Scientist: The target is a helix-hairpin-helix DNA-binding motif class 1 domain-containing protein from Colwelliaceae: MKILQPSLLAFALALTPALTTAYANETAAENKQSVEMRVNLNKASATQLSSLKGIGMKKAAAIIEYRDSYGPFKSVAELTNVKGIGEKFLAKNKEYLTL

The starting antibody Fv, numbered sequentially along each chain, is: VH: QVQLVESGGGVVRPGRSLRLSCAASGFTFSNYRDNWVRQAPGKGLEWVAYIQYIPAHEYYRDSVKGRFTISRDDSKNTLYLQMNSLRTEDTAVYYCARSEEPDPDPDYIHTDIDVWGLGTTVTVSS VL: DIVMTQSPLSLSVTPGEPASISCRSSQSLLSYFGVNKLDWYLQKPGHSPQLLIYLVSTRDSGVPDRFSGSGSGTEYTLKISRVEAEDVGVYYCMQNRGYLLTFGQGTKLEIK

Here is the predicted structure of the unmutated complex.
């Protein structure tokens, strides 16, 4: 029920500035953590790559084999040259990927 | 008959430029790797550069980066190597060489060099 | 860069006798799909190099069966079961595991 945490915190926060600050800090920490969880296409292991939606171990291995054989990716869009990775995957995962 | 023929070699002084050409006949250059490989007198083979179009990558050995530029003109079916700021250690026979296009299955990405040209000689000396 | 080291650098062989050439890589040439990416080239005197063996052990078209390749990981061997006069030249291993290609130093084969 973490989706309900804002209403539970708001229930308690009506009267205390400290609870309002804690809620804002949690939101900021979650955003920072989300940004820090980006997967580097040129350095990530197969395990790290397979954490992306739509990437199983076979596709992760294909990504690593591609970059080992053709060299580092020059852009995130170059992922669509890997068999089984198309524009839909790129659109869904682009914000979680870096070079 | 599949053939690669290099031209444009010669004798030049250090600091000068040369442009090598490699004409392909009996096939057209693919989107895969086309290489320059050189051999200094009495020495072994040394890969210099390749260009490929899918993915669009060019790579150079470190000792020639910034001085040499590989390119291809598909309308002429010709590979080029522009060599600037030549040094005495660039003296070699230069071979144009085609890498065999790999099987599309990523399990078998193979880049053997299956066609070699006749070579063109570059001599850089005072 | 993947460094390729050949031994010996020179080899004199009596005709009809075997020859063996070693190639060692500074990193494994084994791909994620279990393929070792090592080729052998021969340069006969006065000629351009030619592909001899690819993917460790597969002979190129027209290469006699007296040539064989073996190995895995970082250690590879080219063998000639019975050396003939036409086998004279310089033998090179080359790795294509990485995106930057590298050759061994070459092994010169001569007839005694």
């Amino acid at each position: 029920m973490k989706i309900l945490q804002p209403s539970l915190l708001a229930f308690a926060l009506a009267l205390t500035p400290a609870l309002t600050t804690a809620y804002a800090n949690e939101t900021a920490a979650e955003n920072k953590q989300s940004v820090e969880m980006r997967v580097n296409l040129n350095k990530a292991s197969a395990t790290q790559l397979s954490s992306l939606k739509g990437i199983g171990m076979k596709k992760a291995a294909a990504i690593i084999e591609y970059r080992d054989s053709y060299g580092p990716f020059k852009s995130v869009a170059e992922l669509t040259n890997v068999k089984g990775i198309g524009e839909k995957f790129l659109a869904k995962n682009k914000e979680y990927l870096t070079l | 008959q599949v053939q690669l023929v290099e031209s444009g070699g010669g004798v030049v002084r250090p600091g000068r430029s040369l442009r090598l050409s490699c004409a392909a006949s009996g096939f057209t250059f693919s989107n895969y790797r086309d290489n320059w490989v050189r051999q200094a007198p009495g020495k072994g083979l040394e890969w210099v550069a390749y260009i490929q179009y899918i993915p669009a990558h060019e790579y150079y050995r470190d000792s020639v980066k910034g001085r040499f530029t590989i390119s291809r003109d598909d309308s002429k079916n010709t590979l080029y190597l522009q060599m600037n700021s030549l040094r005495t250690e660039d003296t070699a026979v230069y071979y144009c060489a085609r890498s065999e296009e790999p099987d599309p299955d990523p399990d078998y990405i193979h880049t053997d060099i299956d066609v070699w040209g006749l070579g063109t000689t570059v001599t850089v000396s005072s | 860069d993947i460094v390729m080291t050949q031994s010996p650098l020179s080899l004199s062989v009596t005709p009809g006798e075997p020859a063996s050439i070693s190639c060692r890589s500074s990193q494994s040439l084994l791909s994620y799909f279990g393929v070792n990416k090592l080729d052998w080239y021969l340069q006969k005197p006065g000629h351009s190099p030619q592909l001899l063996i690819y993917l460790v052990s597969t002979r190129d078209s027209g290469v006699p069966d007296r040539f064989s390749g073996s190995g895995s990981g970082t250690e590879y061997t080219l063998k000639i079961s019975r050396v003939e006069a036409e086998d004279v030249g310089v033998y090179y291993c080359m790795q294509n595991r990485g995106y930057l290609l590298t050759f061994g130093q070459g092994t010169k084969l001569e007839i005694k």

All structures and changes in binding here come from computation, not measurement.

What happens with heavy Y32W and light R97N together?

Colleague: Predicted binding is weaker than for the starting design, which stays the parent. Light R97 forms salt bridges with target E65 and D68, whereas heavy Y32 only grazes target Y70. A short, neutral asparagine cannot pair charges that way, which may explain the drop, but the edits come together and the mutant cannot be placed reliably on the target.

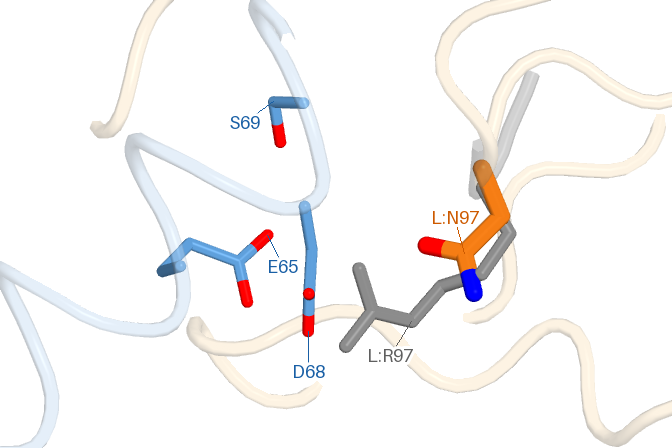
Light R97N, overlaid on the parent's pose near target E65, D68 and S69, with the old side chain gray, the new one orange and target residues blue. The close-ups each come from a single predicted structure, whose polar contacts are dashed; the text counts only contacts that most of the models share.

Scientist: How does heavy Y50G fare?

Colleague: It ranks lower. Heavy Y50, in CDR-H2, makes only marginal contact with target S69 and Y70, and the mutant has no trustworthy pose. Glycine removes the whole ring, so it may leave neighbouring binder residues less well supported.

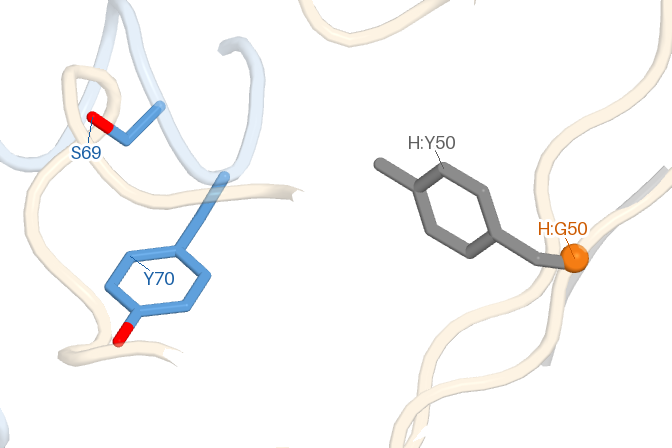
Heavy Y50G, overlaid on the parent's pose beside target S69 and Y70.

Scientist: And heavy H57R with heavy T111F?

Colleague: Predicted binding is much stronger, and this mutant becomes the parent. Heavy H57 lay against target Y70, G71, K74 and E78, hydrogen bonding to E78 and the Y70 backbone. Arginine keeps the target K74 contact and that backbone bond, reaches the backbone of target P72, and forms a salt bridge with target E78. Its long, positive side chain seems suited to backbone carbonyls beside an acid.

In CDR-H3, heavy T111 had no lasting contact, while phenylalanine rests against target Y70. Elsewhere, heavy D107 gains a salt bridge with target K58, and heavy I109 gains a backbone hydrogen bond to target E65 as light Y32 loses its own. Either edit could be responsible, or both.

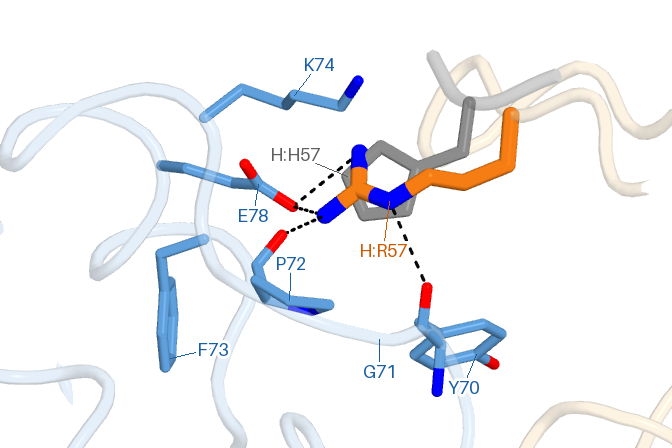
Heavy H57R beside the target stretch from Y70 to K74, and target E78.

Scientist: What about heavy P106E and heavy I109P?

Colleague: The mutant ranks about level with the parent, so neither edit is kept. Heavy P106 had a backbone hydrogen bond to target K83, which glutamate merely brushes despite its opposite charge. Heavy I109 lay against target E65, S69 and Y70, with a backbone bond to E65; proline retains just the Y70 contact. New contacts from heavy Y108 to target E65 and light K37 to target S69 may compensate.

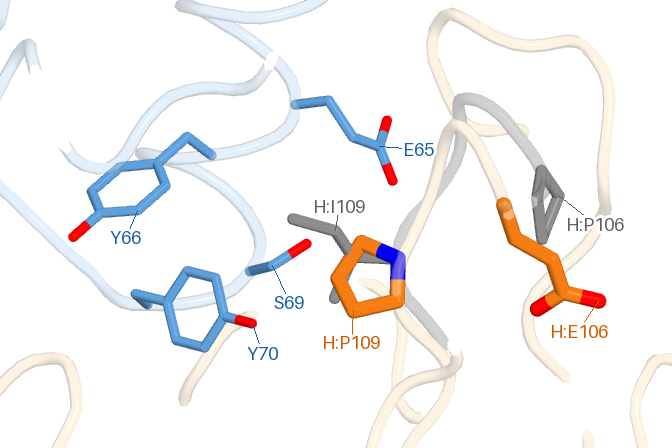
Heavy I109P and P106E, with target E65, Y66, S69 and Y70.

Scientist: What do light Y32F and light K37N do?

Colleague: The predicted effect is strongly negative. In CDR-L1, light K37 loses its salt bridge with target E65, and asparagine finds no stable contact. Light Y32 touched target A46 and A61, while phenylalanine keeps only A61. Light R97 picks up a bridge to target E65, but heavy R57 comes away from target K74. Losing the lysine's charge is a plausible cause, though it is not tested alone.

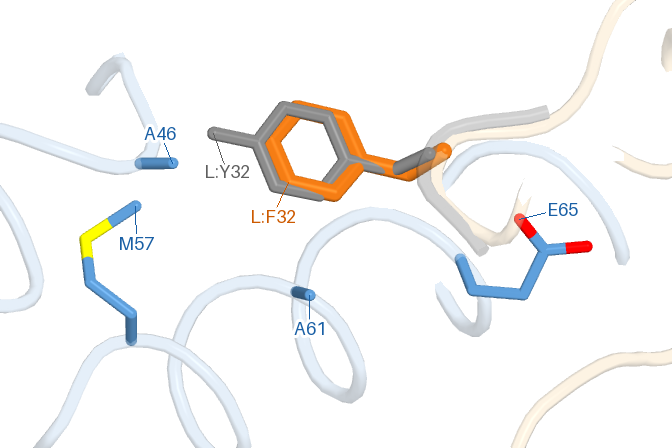
Light Y32F near target A46, M57, A61 and E65.

Scientist: Suppose heavy I109P comes with light Y32L instead.

Colleague: That mutant is predicted to bind far worse. Proline at heavy 109 still meets target S69 and Y70, but loses both the packing and the backbone hydrogen bond with target E65. Leucine at light 32 trades target A46 for I64 and keeps A61. Since heavy I109P was tolerated alongside heavy P106E, the leucine or this particular pairing may be at fault. The contacts do not explain so large a drop.

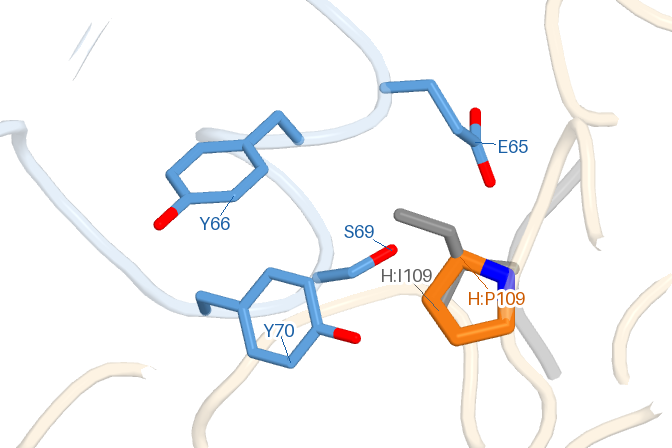
Heavy I109P beside target E65, Y66, S69 and Y70.

Scientist: Where do heavy R33V and heavy P104D land?

Colleague: Far lower in the ranking. In the parent, heavy R33 of CDR-H1 hydrogen bonds to the backbone of target S69, and the backbone of heavy P104 bonds to target K83. Valine's side chain cannot donate a hydrogen bond, and replacing proline may loosen CDR-H3. Both ideas are inferences, since the mutant's placement is uncertain.

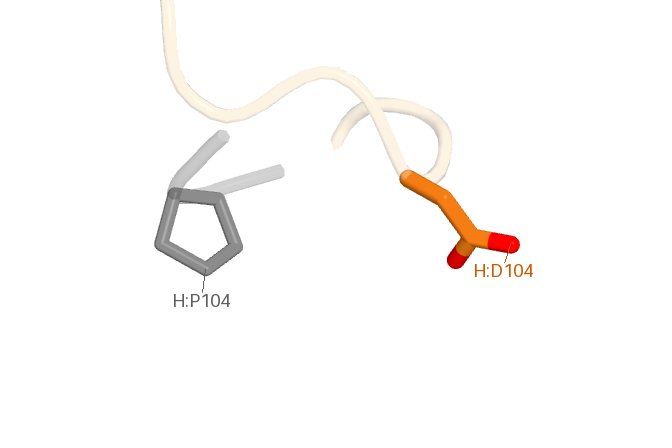
Heavy P104D, overlaid on the parent's pose, with no target residue close enough to draw.

Scientist: What is the effect of light Y99V?

Colleague: Predicted binding weakens. Light Y99, in CDR-L3, lies across target Y70, G71 and P72, where a helix gives way to a loop, and bonds backbone to backbone with target D68. Valine holds on to target Y70 alone. It seems too short to cover this turn, and a new hydrogen bond from light K37 to target S69 does not make up the difference.

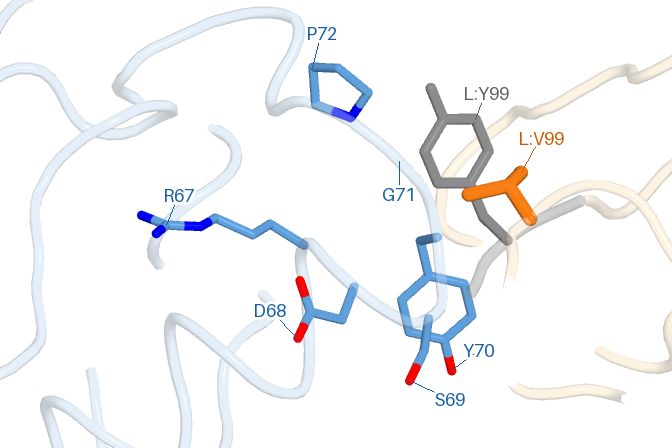
Light Y99V beside the target stretch from R67 to P72.

Scientist: How about heavy R57W with light R97K?

Colleague: It ranks much lower. Tryptophan at heavy 57 still leans on target K74, but gives up the salt bridge with target E78 and the bonds to the backbone of target Y70 and P72. Light Y99 also slips off target Y70. Lysine at light 97 preserves the bridge to target D68, so suspicion falls mainly on the heavy edit, where bulk replaces polar contacts.

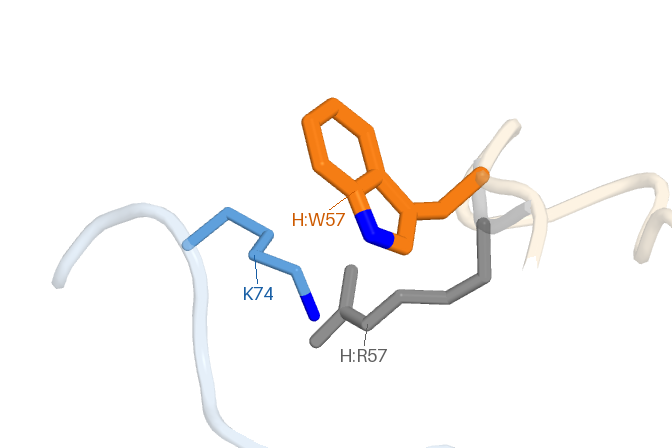
Heavy R57W near target K74, with the parent overlaid on the mutant's pose.

Scientist: And heavy D107Y by itself?

Colleague: The predicted effect is negative. Heavy D107 pairs with target K58 and K83, whereas tyrosine makes no persistent contact. Heavy D105 takes over a bridge to target K83, but heavy I109 loses its hold on target E65 and heavy Y59 no longer rests on target Y70. These lysines appear to favor an acid at this point in CDR-H3.

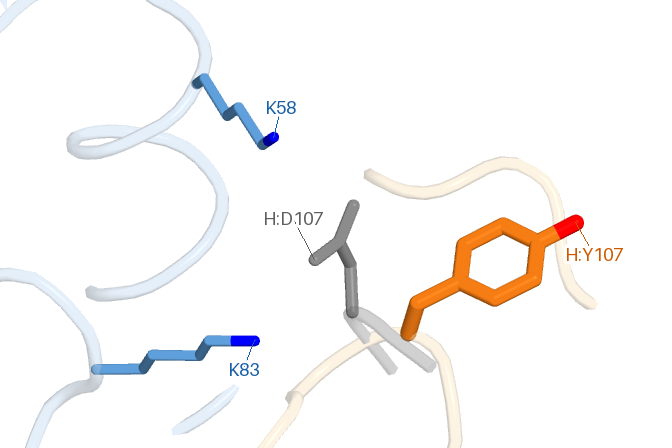
Heavy D107Y with target K58 and K83.

Scientist: What comes of heavy D105F plus light S31K?

Colleague: Much weaker predicted binding. Light S31 scarcely reached target E65, and lysine adds a salt bridge to it and a hydrogen bond to target S69. Meanwhile, heavy D105 loses its backbone bond to target K83, and phenylalanine offers no steady replacement. That loss may dominate, or the lysine may crowd positive charge near light K37. Either way, an added salt bridge does not guarantee a higher rank.

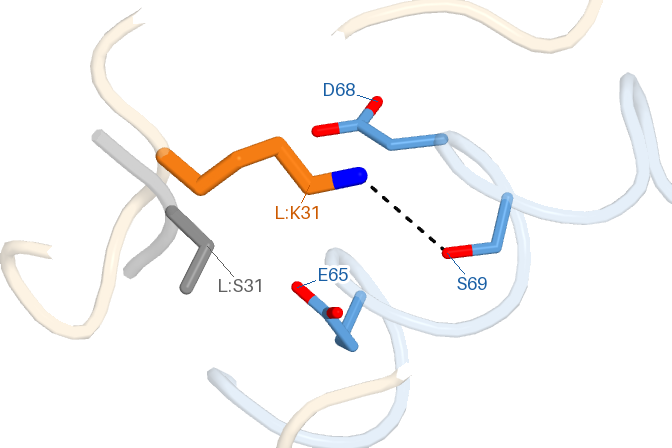
Light S31K near target E65, D68 and S69.

Scientist: How does light R97Y compare with the parent?

Colleague: It is predicted to bind worse. The arginine's salt bridge with target D68 becomes a glancing contact from tyrosine. With no accompanying edit, this is more direct evidence that positive charge is useful at light 97.

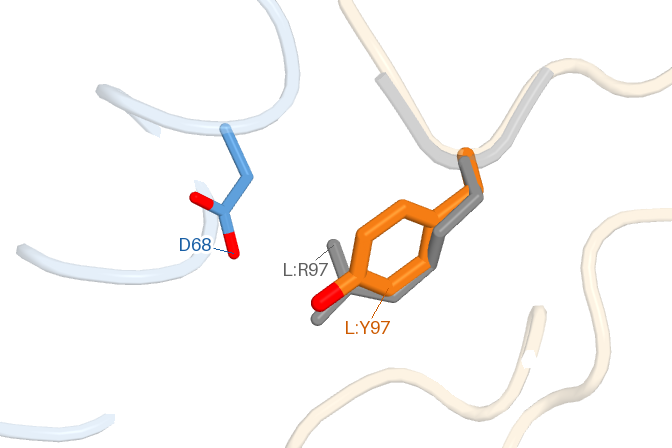
Light R97Y beside target D68.

Scientist: And light S31N together with light R97I?

Colleague: That mutant ranks lower. Asparagine at light 31 turns a faint contact with target E65 into a hydrogen bond, but isoleucine at light 97 loses the salt bridge and hardly meets target D68. This fits the result for light R97Y, though the asparagine's own effect is unknown.

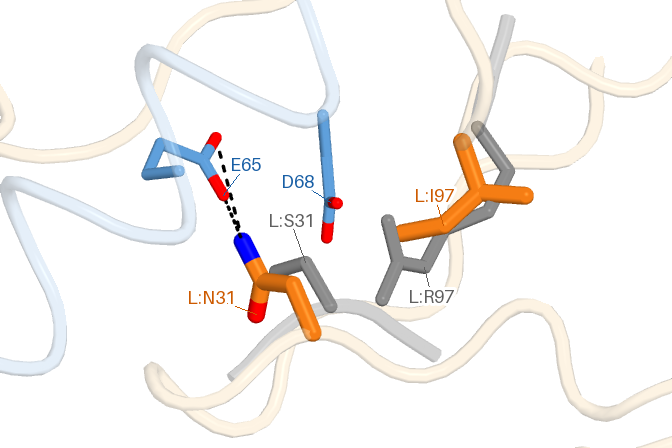
Light R97I and S31N, with target E65 and D68.

Scientist: What does light G98P do?

Colleague: Predicted binding is weaker. Glycine and proline alike only skim target D68, and light K37 gains a hydrogen bond to target S69, so the contacts do not account for it. Proline may constrain the backbone between light R97 and Y99 unfavorably.

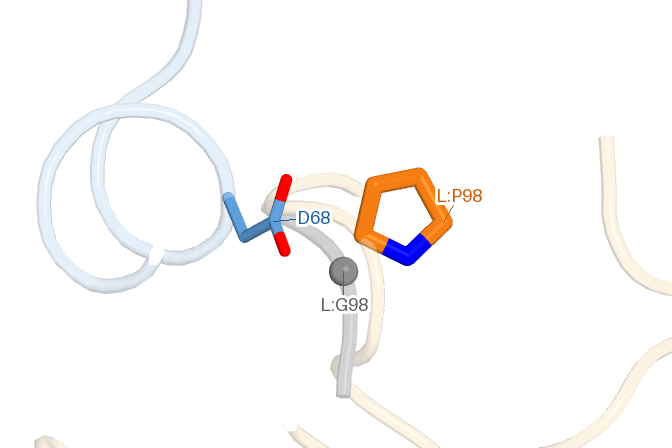
Light G98P next to target D68.

Scientist: What about heavy D112N?

Colleague: It ranks higher and becomes the parent. Neither aspartate nor asparagine at this CDR-H3 position has a consistent contact with the target, so the interface offers no direct explanation. Removing a negative charge while keeping a similar shape might help the loop's conformation or its approach to the target's acidic patch.

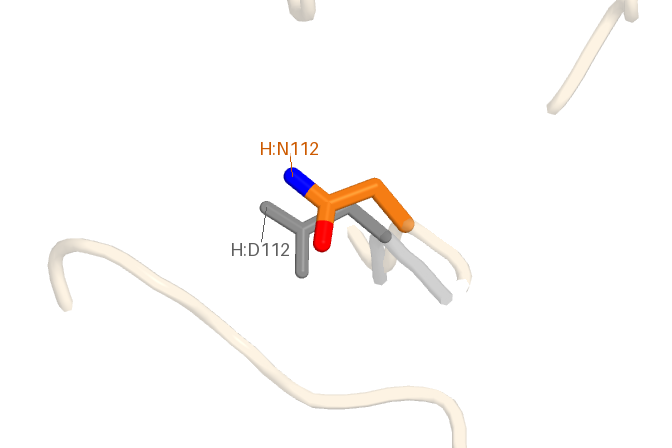
Heavy D112N, with no target residue near enough to be shown.

Scientist: How do heavy P106A and light Y32A turn out?

Colleague: The mutant is predicted to bind better, and both edits pass into the parent. Heavy P106 had only a slight contact with target K83 by this stage, while alanine makes a backbone hydrogen bond to it. Light Y32 lay against target A46 and A61; alanine sits against target A61, I64 and E65, with a backbone bond to E65. Heavy I109 also gains contact with target Y66.

A small side chain may let CDR-L1 settle closer to the helix than phenylalanine or leucine would, but the credit cannot be divided between the two alanines.

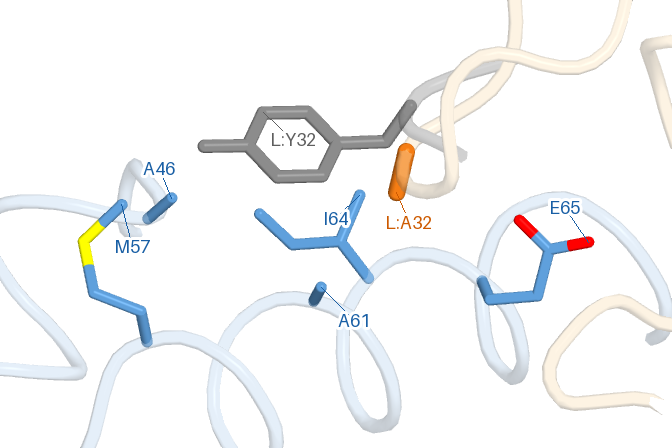
Light Y32A among target A46, M57, A61, I64 and E65.

Scientist: And heavy P104K with light T58K?

Colleague: Predicted binding is essentially unchanged, and the parent stays. Lysine at heavy 104 keeps proline's backbone bond to target K83, so proline itself does not seem essential there. Light 58, in CDR-L2, has no regular target contact as either residue. Heavy I109 loses its contact with target Y66 at no evident net cost.

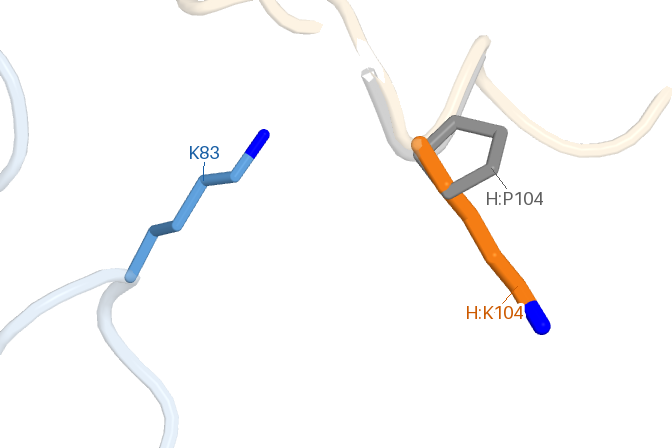
Heavy P104K near target K83.

Scientist: What happens with heavy R33N and heavy Y108K?

Colleague: The predicted effect is large and negative. In the parent, heavy R33 bonds to the backbone of target S69 and heavy Y108 just brushes target E65; the mutant gives no dependable structure of the complex. Asparagine may be too short to stand in for arginine. Both mutants lacking heavy R33 rank far lower, although each carries a second edit.

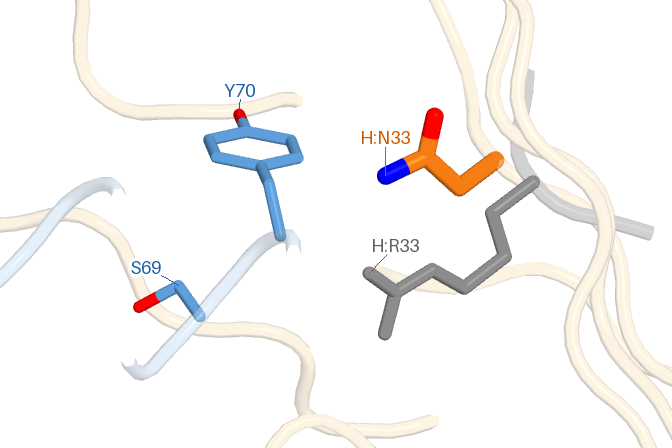
Heavy R33N, overlaid on the parent's pose beside target S69 and Y70.

Scientist: Which design ranks highest overall?

Colleague: The one carrying heavy H57R, P106A, T111F and D112N with light Y32A. It has a confidently modelled interface and is predicted to bind far better than the start: VH: QVQLVESGGGVVRPGRSLRLSCAASGFTFSNYRDNWVRQAPGKGLEWVAYIQYIPAREYYRDSVKGRFTISRDDSKNTLYLQMNSLRTEDTAVYYCARSEEPDPDADYIHFNIDVWGLGTTVTVSS VL: DIVMTQSPLSLSVTPGEPASISCRSSQSLLSAFGVNKLDWYLQKPGHSPQLLIYLVSTRDSGVPDRFSGSGSGTEYTLKISRVEAEDVGVYYCMQNRGYLLTFGQGTKLEIK

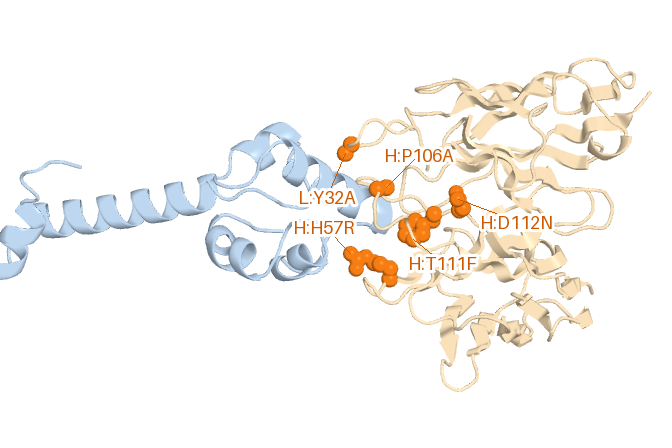
The whole final complex, with the target pale blue, the binder pale orange and side chains that differ from the start as orange spheres.

Scientist: So what does this target want from a binder?

Colleague: The predictions favor surrounding target Y70 with largely aromatic and nonpolar side chains: heavy P55, Y59, I109 and F111 and light Y99, joined by heavy Q52. Around that centre they favor complementary charges, with heavy R57 facing target E78, light K37 facing target E65, light R97 facing target D68, and heavy D107 facing target K58. Long hydrogen bond donors, heavy R33 and R57, reach the target backbone at S69, Y70 and P72.

Along the target helix from A61 to E65, the best-ranked design places a small light A32 beside aromatic light F33, while the backbones of heavy P104 and A106 meet target K83. Neutral asparagine is favored over aspartate at heavy 112.

Single edits argue against swapping the charges of light R97 or heavy D107 for tyrosine, shrinking light Y99 or heavy Y50, and putting proline at light 98. Paired edits suggest, less directly, that predicted binding also suffers when heavy R33, heavy R57 or light K37 gives way to a neutral residue.